# Substitutions in a minibinder against a Parcubacteria group kinase inhibitor

The target is a kinase inhibitor from the Parcubacteria group.

Target sequence: MKITSPSFENNGSIPPKFTCDGEGINPQLALEGVPKDTLSLALIAHDPDAPGPGGFTHWIIFNMSPALKEIRENSKPPSGTEGTNSGGKIGWTSPCPPSGIHHYHFTLYALDEVLKFNSSAKKTDIEKAIAGHIIEQTELVGLCQRQ

Starting binder sequence: SNMTPEEQLEDIARLMRATDRNLKKIKREIDRAKRQLRRAKRDGDKKAAAWAQKKLDYFEALYKHNSEAYRALEAEGARRFGAEKVRKAVMSQ

In silico complex, binder last:
């Protein structure tokens, strides 16, 4: 299983368009090699380098169709539910590191179940629920540094 | 864990001081974003105003997140060691 973006390579710089130095829209993500026994997909975009304990979660999506091939730029996922990020908002919040180089982990989970949450679900809710249900996981890491 | 009560207290105090430094950095970014927003509105630059508003929203959320973390550390320290000891440990550096 693999998650990629046409806009940046793994461990490459996230273009300003997808950060607070630009429009702040979500990047396009491509999903490949989803295991055939997968019941649902989840995605967590998380910055462990953000100030404060536990970092900052920028995007939570769960119960996506295992047939999903992409999430288009500046778009909601075509299936599934968006959770509540660390900013208290449902959906995508763009990278905006106050200082230094931050690593943004787009972690894709292939799950053997469908989750019973609504849009109030936070990263910790998802992580607790998926423990023991992960068929496969993979990540894409993007870098962001502000001037 | 294997840490003494005094080491556990100092660990909490160290994390509180680090979190306070984060809050000060974030406050400067909030103030900068507020100035950018005021300038953009004065100039009628709707695009720059929208960008400054997004920065402000993010940094206010980050400030809230770190404020909650600070209060949680303070509450844990007060529960385990007493508020007076926590306050003194934080201020000793």

All structures and binding outcomes here are computed predictions, not measurements.

## F59->W

Against the target, F59->W makes for a far worse predicted binder than the template, meaning the best design so far, here the starting sequence. On binder helix 2, F59 rests against the target's C96 and P98. With tryptophan, the binder has no reliable placement, which suggests that the larger ring does not fit this nonpolar patch. F59 stays.

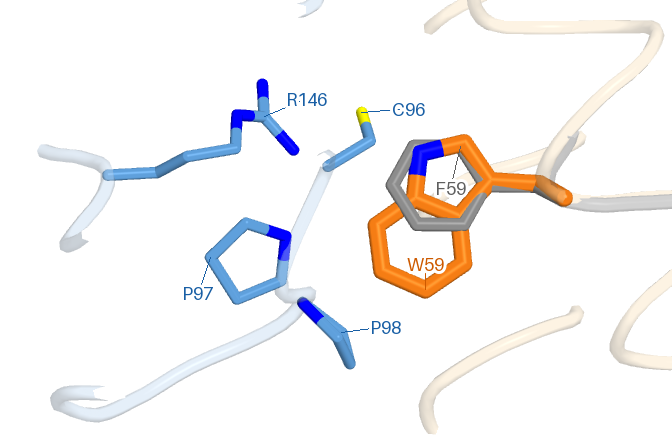
F59->W overlaid on the template's pose near target C96, P97, P98 and R146, with the old side chain gray, the new one orange and target residues blue. These views use one predicted model apiece and draw its polar contacts as dashes; the discussion ignores those that don't recur across predictions.

## K54->R

In the modelled complex, the K54->R variant binds about as favorably as the template. K54, on binder helix 2, donates a hydrogen bond to the backbone of target E23. Arginine keeps the positive charge but only grazes target G22, E23 and G24, apparently an even trade in this setting. The substitution is not carried forward.

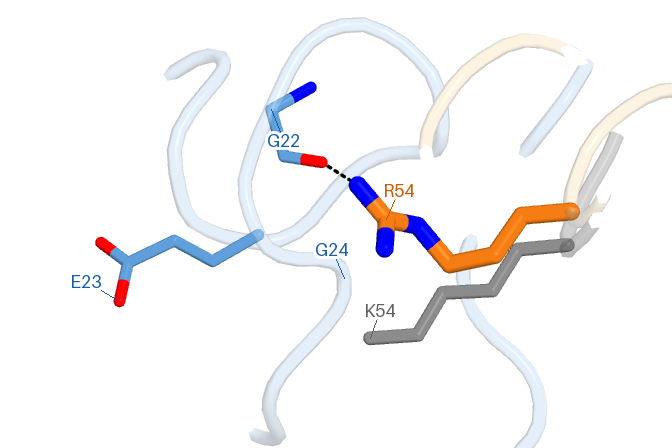
K54->R beside target G22, E23 and G24.

## Y58->M

With Y58->M, the predicted complex seems far more loosely bound. Y58, on binder helix 2, lays its ring against target F56, H58 and C96, whereas the methionine variant cannot be placed with confidence. Methionine is hydrophobic, but its flexible chain probably cannot replace a flat ring among aromatic neighbors. Y58 stays.

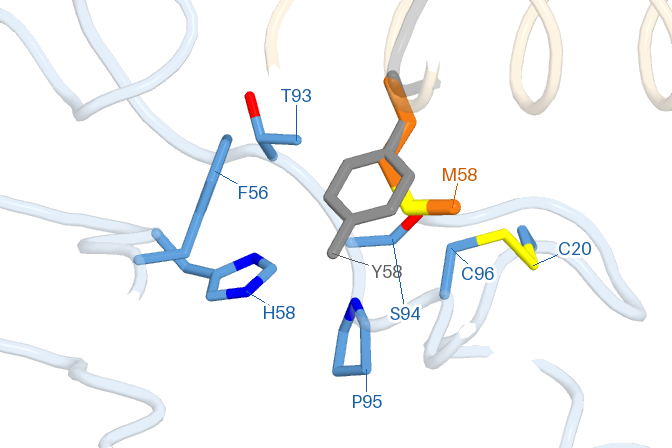
Y58->M overlaid on the template's pose, with target residues including F56, H58 and C96.

## Y58->V

In the Y58->V variant, predicted recognition of the target is poorer than in the template. The ring's contacts with target F56, H58 and C96 give way to an uncertain binding position. Valine is short and branches near the backbone, so it may simply fail to reach this surface. It is set aside.

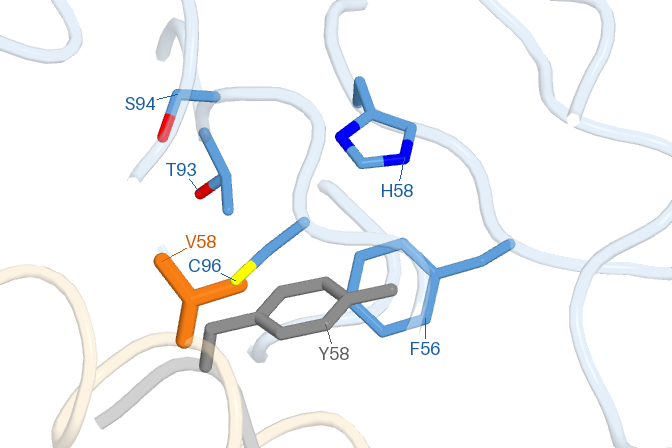
Y58->V facing target F56, H58, T93, S94 and C96.

## Y58->F

Y58->F is predicted to leave complex formation essentially unaffected. Phenylalanine preserves the packing against target F56, H58 and C96 and also meets T93. Alongside the methionine and valine results, this suggests that the aromatic ring matters and the hydroxyl is dispensable. With no clear gain, the template keeps tyrosine.

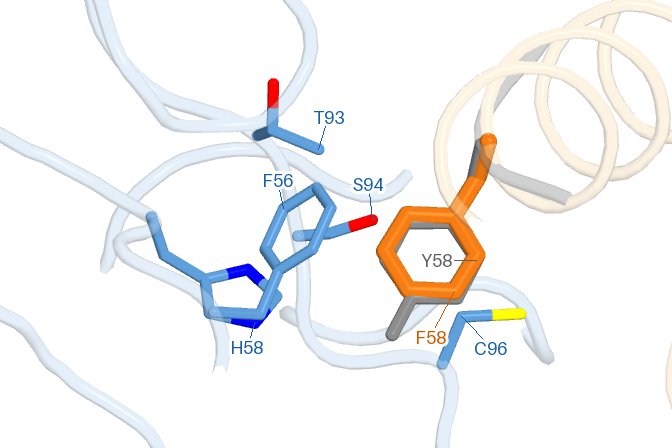
Y58->F among target F56, H58, T93, S94 and C96.

## N22->H

Grafting N22->H onto the template loosens its modelled grip on the target. N22, on binder helix 1, sits against target P51, and the histidine variant yields no dependable arrangement of the complex. The bulkier imidazole may crowd the proline's loop. N22 is retained.

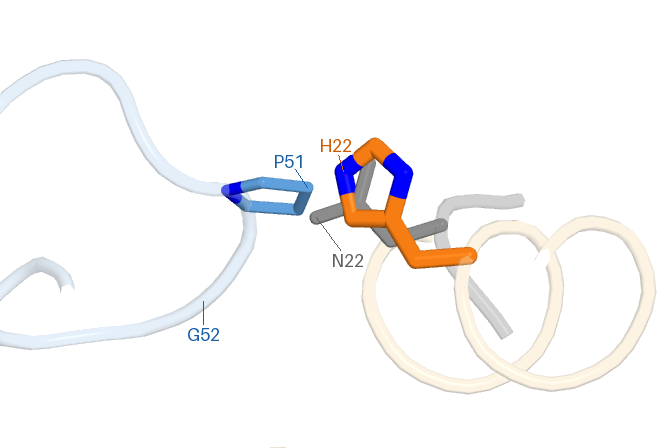
N22->H near target P51 and G52.

## N66->L

N66->L makes for a much worse binder in the predictions. From binder helix 2, N66 hydrogen bonds to the backbone of target P51 and G52 while leaning on P51. Leucine is similar in size, but its side chain cannot form hydrogen bonds, a plausible reason why this variant finds no convincing position on the target. N66 stays.

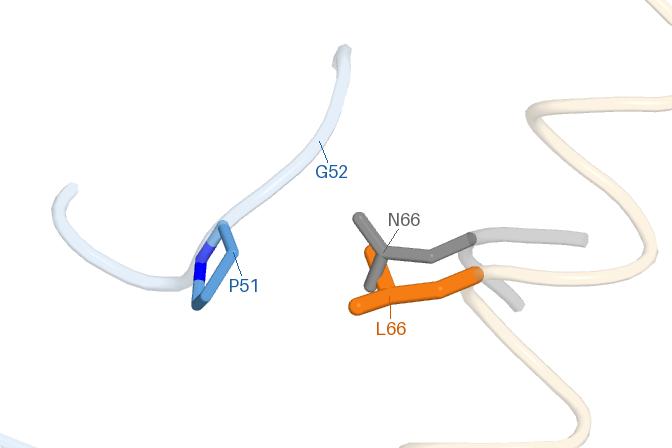
N66->L next to target P51 and G52.

## W51->R

In the computed complex, the W51->R variant binds more favorably than the template. Both side chains reach from binder helix 2 to lie against target G22. Elsewhere, binder L62 loses contact with target F56, and binder H65 loses its hydrogen bond to the backbone of target G55.

These contacts do not explain the gain. A positive charge may suit the acidic target residues D21 and E23 on either side of G22, although R51 shows no salt bridge. This variant becomes the template.

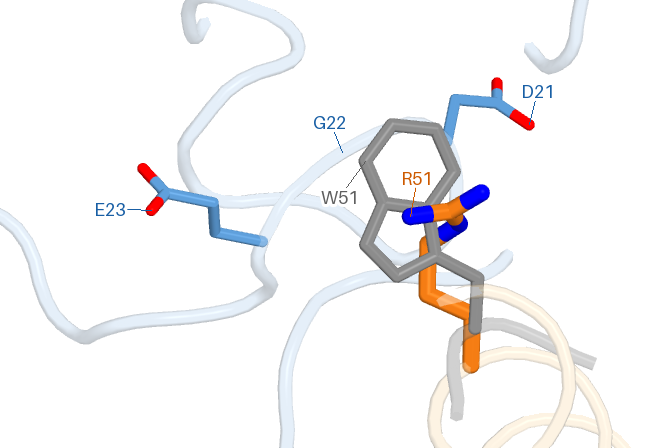
W51->R beside target D21, G22 and E23.

## A69->V

With A69->V, the modelled complex seems much more loosely bound. A69, on binder helix 2, sets its methyl group against target P53, and valine leaves the binder's placement unresolved. The approach may be too close for a branched side chain, and valine is also less suited to a helix. A69 is kept.

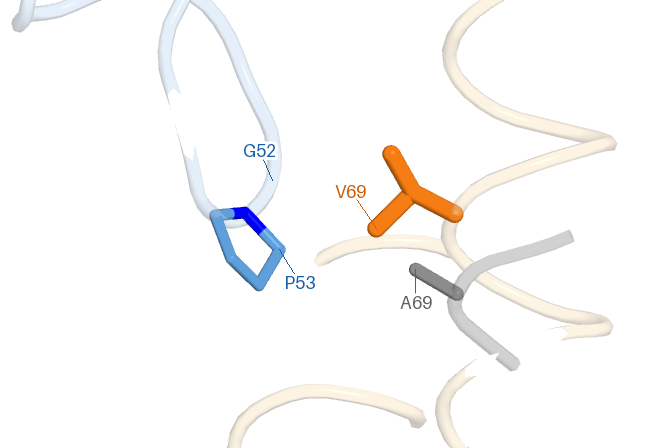
A69->V near target G52 and P53.

## K54->R on the R51 template

In this K54->R variant, predicted recognition of the target improves over the template. With R51 in place, binder K54 only brushes target E23. Arginine lies against E23 and hydrogen bonds to the backbone of target G22, probably helped by its longer reach and broad guanidinium group.

The same substitution is neutral alongside binder W51, so its value appears to depend on the neighbor about one helical turn away. R54 joins R51 in the template.

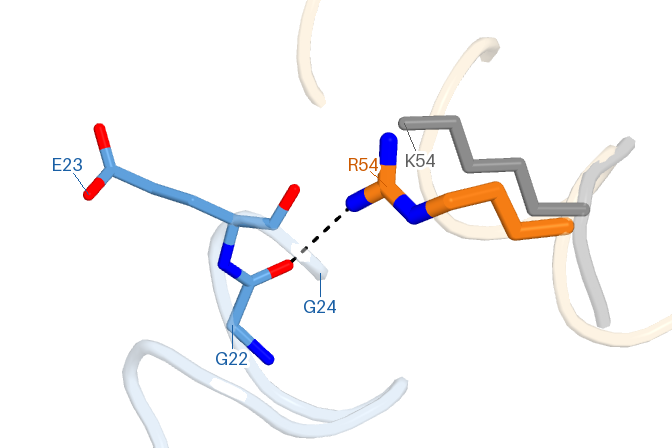
K54->R on the R51 template, beside target G22, E23 and G24.

## A89->K

A89->K is expected to leave complex formation about as it is. The position lies on binder helix 3, where neither alanine nor lysine makes a lasting contact with the target, so the added charge presumably has nothing to engage. The template keeps A89.

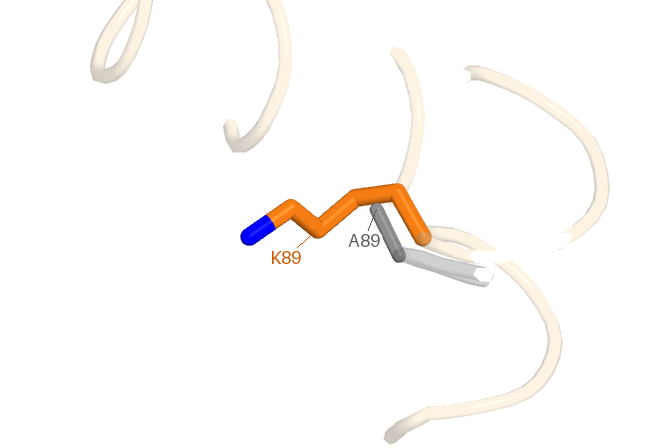
A89->K, with no target residue near enough to be drawn.

## K25->M

Grafting K25->M onto the template improves its predicted grip. K25, on binder helix 1, makes only glancing contact with target S99, while methionine settles against target P51 and P98. Proline rings offer nonpolar surface, which a flexible, uncharged side chain probably covers better than lysine does. M25 is carried forward with R51 and R54.

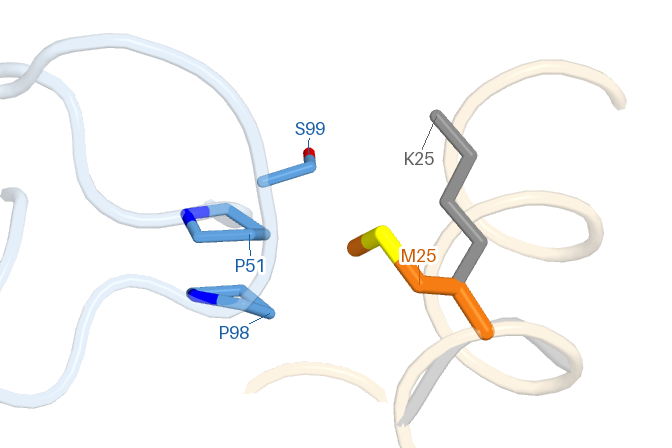
K25->M with target P51, P98 and S99.

## R54->D

Against the target, R54->D makes for a roughly unchanged predicted binder. In the current template, R54 hydrogen bonds to the backbone of target G22 and E23 and lies along E23 and G24. Aspartate gives this up and just skims target K89, and binder K55 loses its salt bridge to target D21.

The contacts do not explain why these losses cost so little, and the result cautions against treating arginine as essential here. R54 remains in the template.

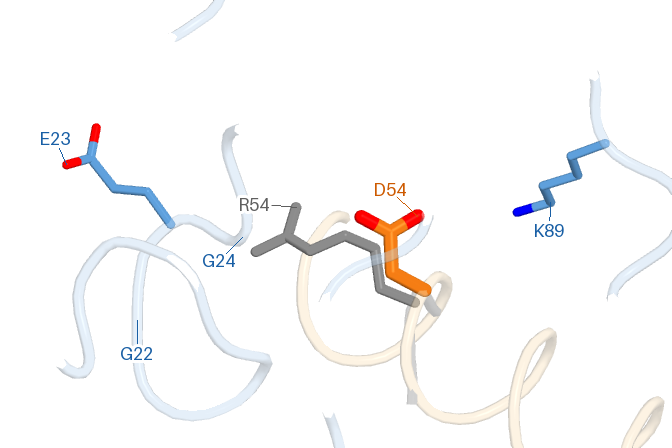
R54->D with target G22, E23, G24 and K89.

## H65->Y

In the modelled complex, the H65->Y variant binds less favorably than the template. H65, on binder helix 2, touches target F56 and hydrogen bonds to the backbone of target S86. Tyrosine bonds instead to the backbone of target P53. The longer side chain may not fit where histidine sits, and its new bond apparently does not repay the loss. H65 stays.

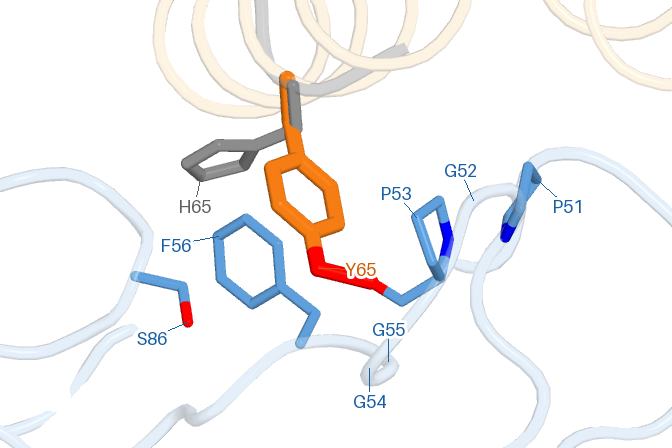
H65->Y beside target residues P51 through F56, and S86.

## L62->E

With L62->E, the computed complex seems more loosely bound. L62, on binder helix 2, contacts target P51 and P98, while glutamate keeps P51 and trades P98 for F56. Its neighbors adjust too: binder Y58 gains contact with target H58, and binder H65 leaves target F56 and S86 to rest on P53 and bond to its backbone.

The likely cost is a carboxylate placed among nonpolar rings, which the rearranged contacts do not seem to offset. L62 is retained.

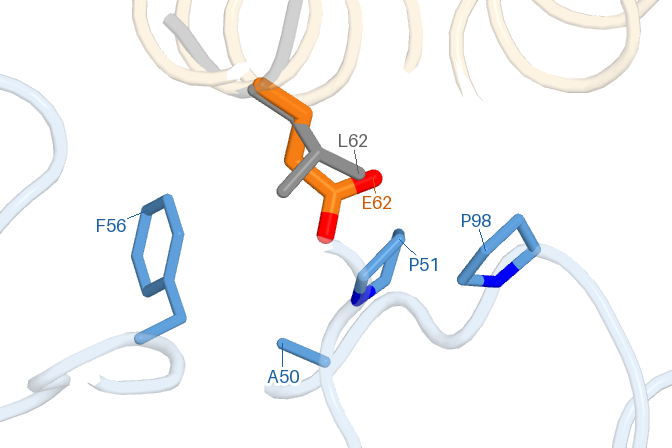
L62->E among target A50, P51, F56 and P98.

## L62->K

In the L62->K variant, predicted recognition is far poorer than in the template. Where leucine fits against target P51 and P98, lysine gives no trustworthy model of the interface. Since both charges do worse than leucine, the site probably calls for a nonpolar side chain. The template is unchanged.

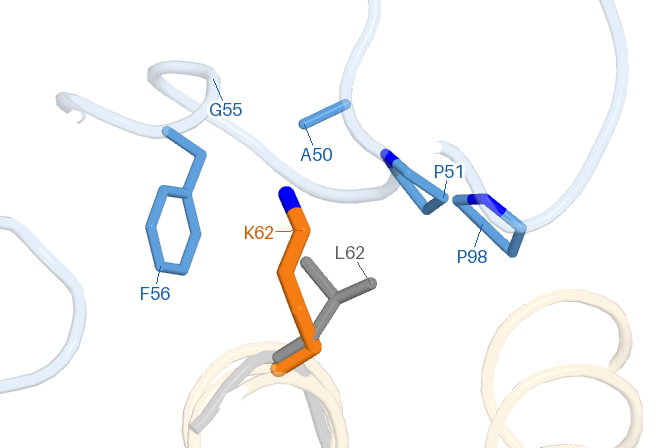
L62->K overlaid on the template's pose near target A50, P51, G55, F56 and P98.

## Y58->S

Y58->S is predicted to strongly disfavor complex formation. In this template the tyrosine lies against target F56 and C96, and with serine the binder has no well-defined position. A small polar side chain presumably leaves that surface uncovered, again pointing to the ring as the useful part of tyrosine. Y58 stays.

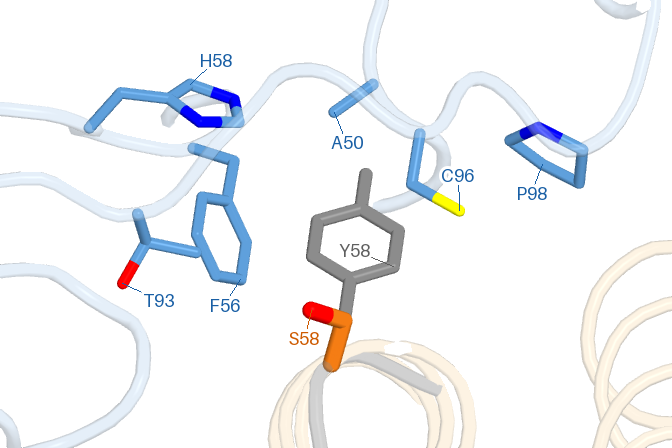
Y58->S overlaid on the template's pose, with target residues including F56, H58 and C96.

## M25->L

Grafting M25->L onto the template leaves its modelled grip about the same. Methionine reaches target P51 and P98, whereas leucine meets only P98. Nonpolar contact with P98 may therefore supply much of what this position offers. The template keeps M25.

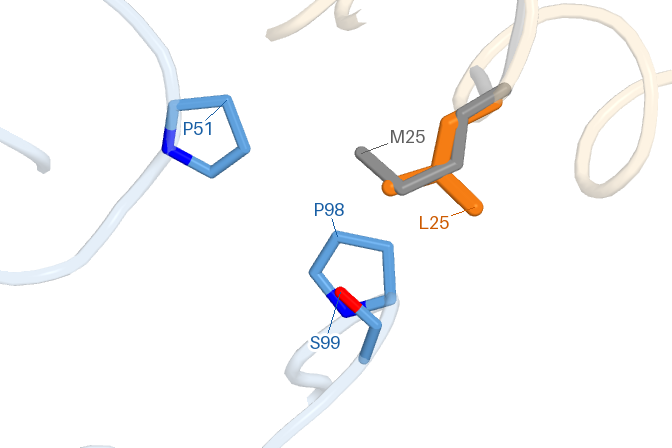
M25->L near target P51, P98 and S99.

## N66->V

N66->V makes for a far worse predicted binder. Valine rests on target P51 but cannot reproduce asparagine's hydrogen bonds to the backbone of P51 and G52, and binder M25 also loses touch with target P51. Together with the leucine result, this suggests that nonpolar packing cannot replace those bonds. N66 is kept.

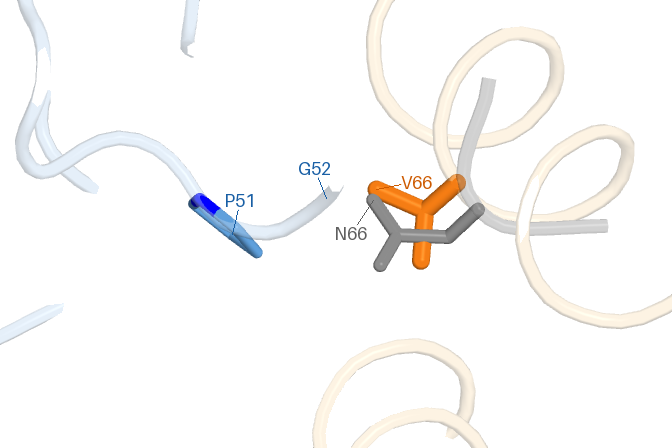
N66->V next to target P51 and G52.

## K25->M + W51->R + K54->R

The best design in the series carries K25->M + W51->R + K54->R. It is predicted to bind far better than the starting design, and its interface is modelled with confidence.

Final binder sequence: SNMTPEEQLEDIARLMRATDRNLKMIKREIDRAKRQLRRAKRDGDKKAAARAQRKLDYFEALYKHNSEAYRALEAEGARRFGAEKVRKAVMSQ

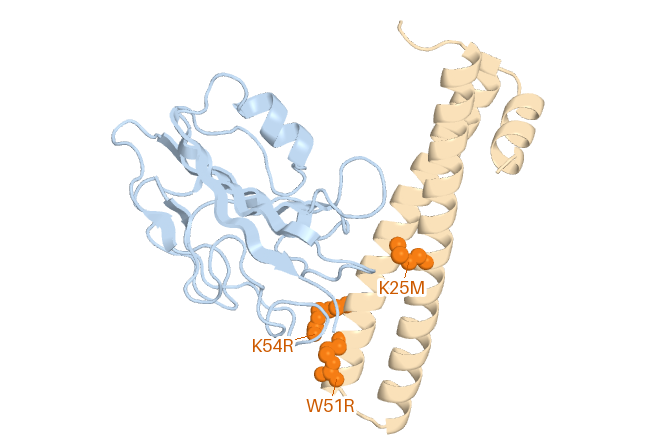
The whole final complex, with the target pale blue, the binder pale orange and the side chains that differ from the start as orange spheres.

## What this target wants from a binder

The predictions favor a binder that lays helix 2 across a site made mostly of loops, with support from helix 1. At the center, they favor tyrosine or phenylalanine at binder position 58 against target F56 and C96, phenylalanine at 59 against target C96 and P98, and leucine at 62 against target P51 and P98. Methionine or leucine at binder position 25 extends this nonpolar patch.

Around that center, the models favor compact side chains. Binder N66 hydrogen bonds to the backbone of target P51 and G52, and binder H65 to that of target S86, while binder N22 and A69 fit against target P51 and P53, respectively. Near the target's acidic D21 to G24 loop, arginine is preferred to tryptophan at binder position 51. Arginine then outperforms lysine at 54, though aspartate does about as well in the final setting. The final model also has salt bridges from binder E29 and D57 to target R146 and K89, respectively, but no variant tests them.

The predictions argue against removing the ring at binder position 58, introducing a charge at 62, making 66 nonpolar, or adding bulk at 22, 59, 65 or 69, although each of those size limits rests on a single substitution.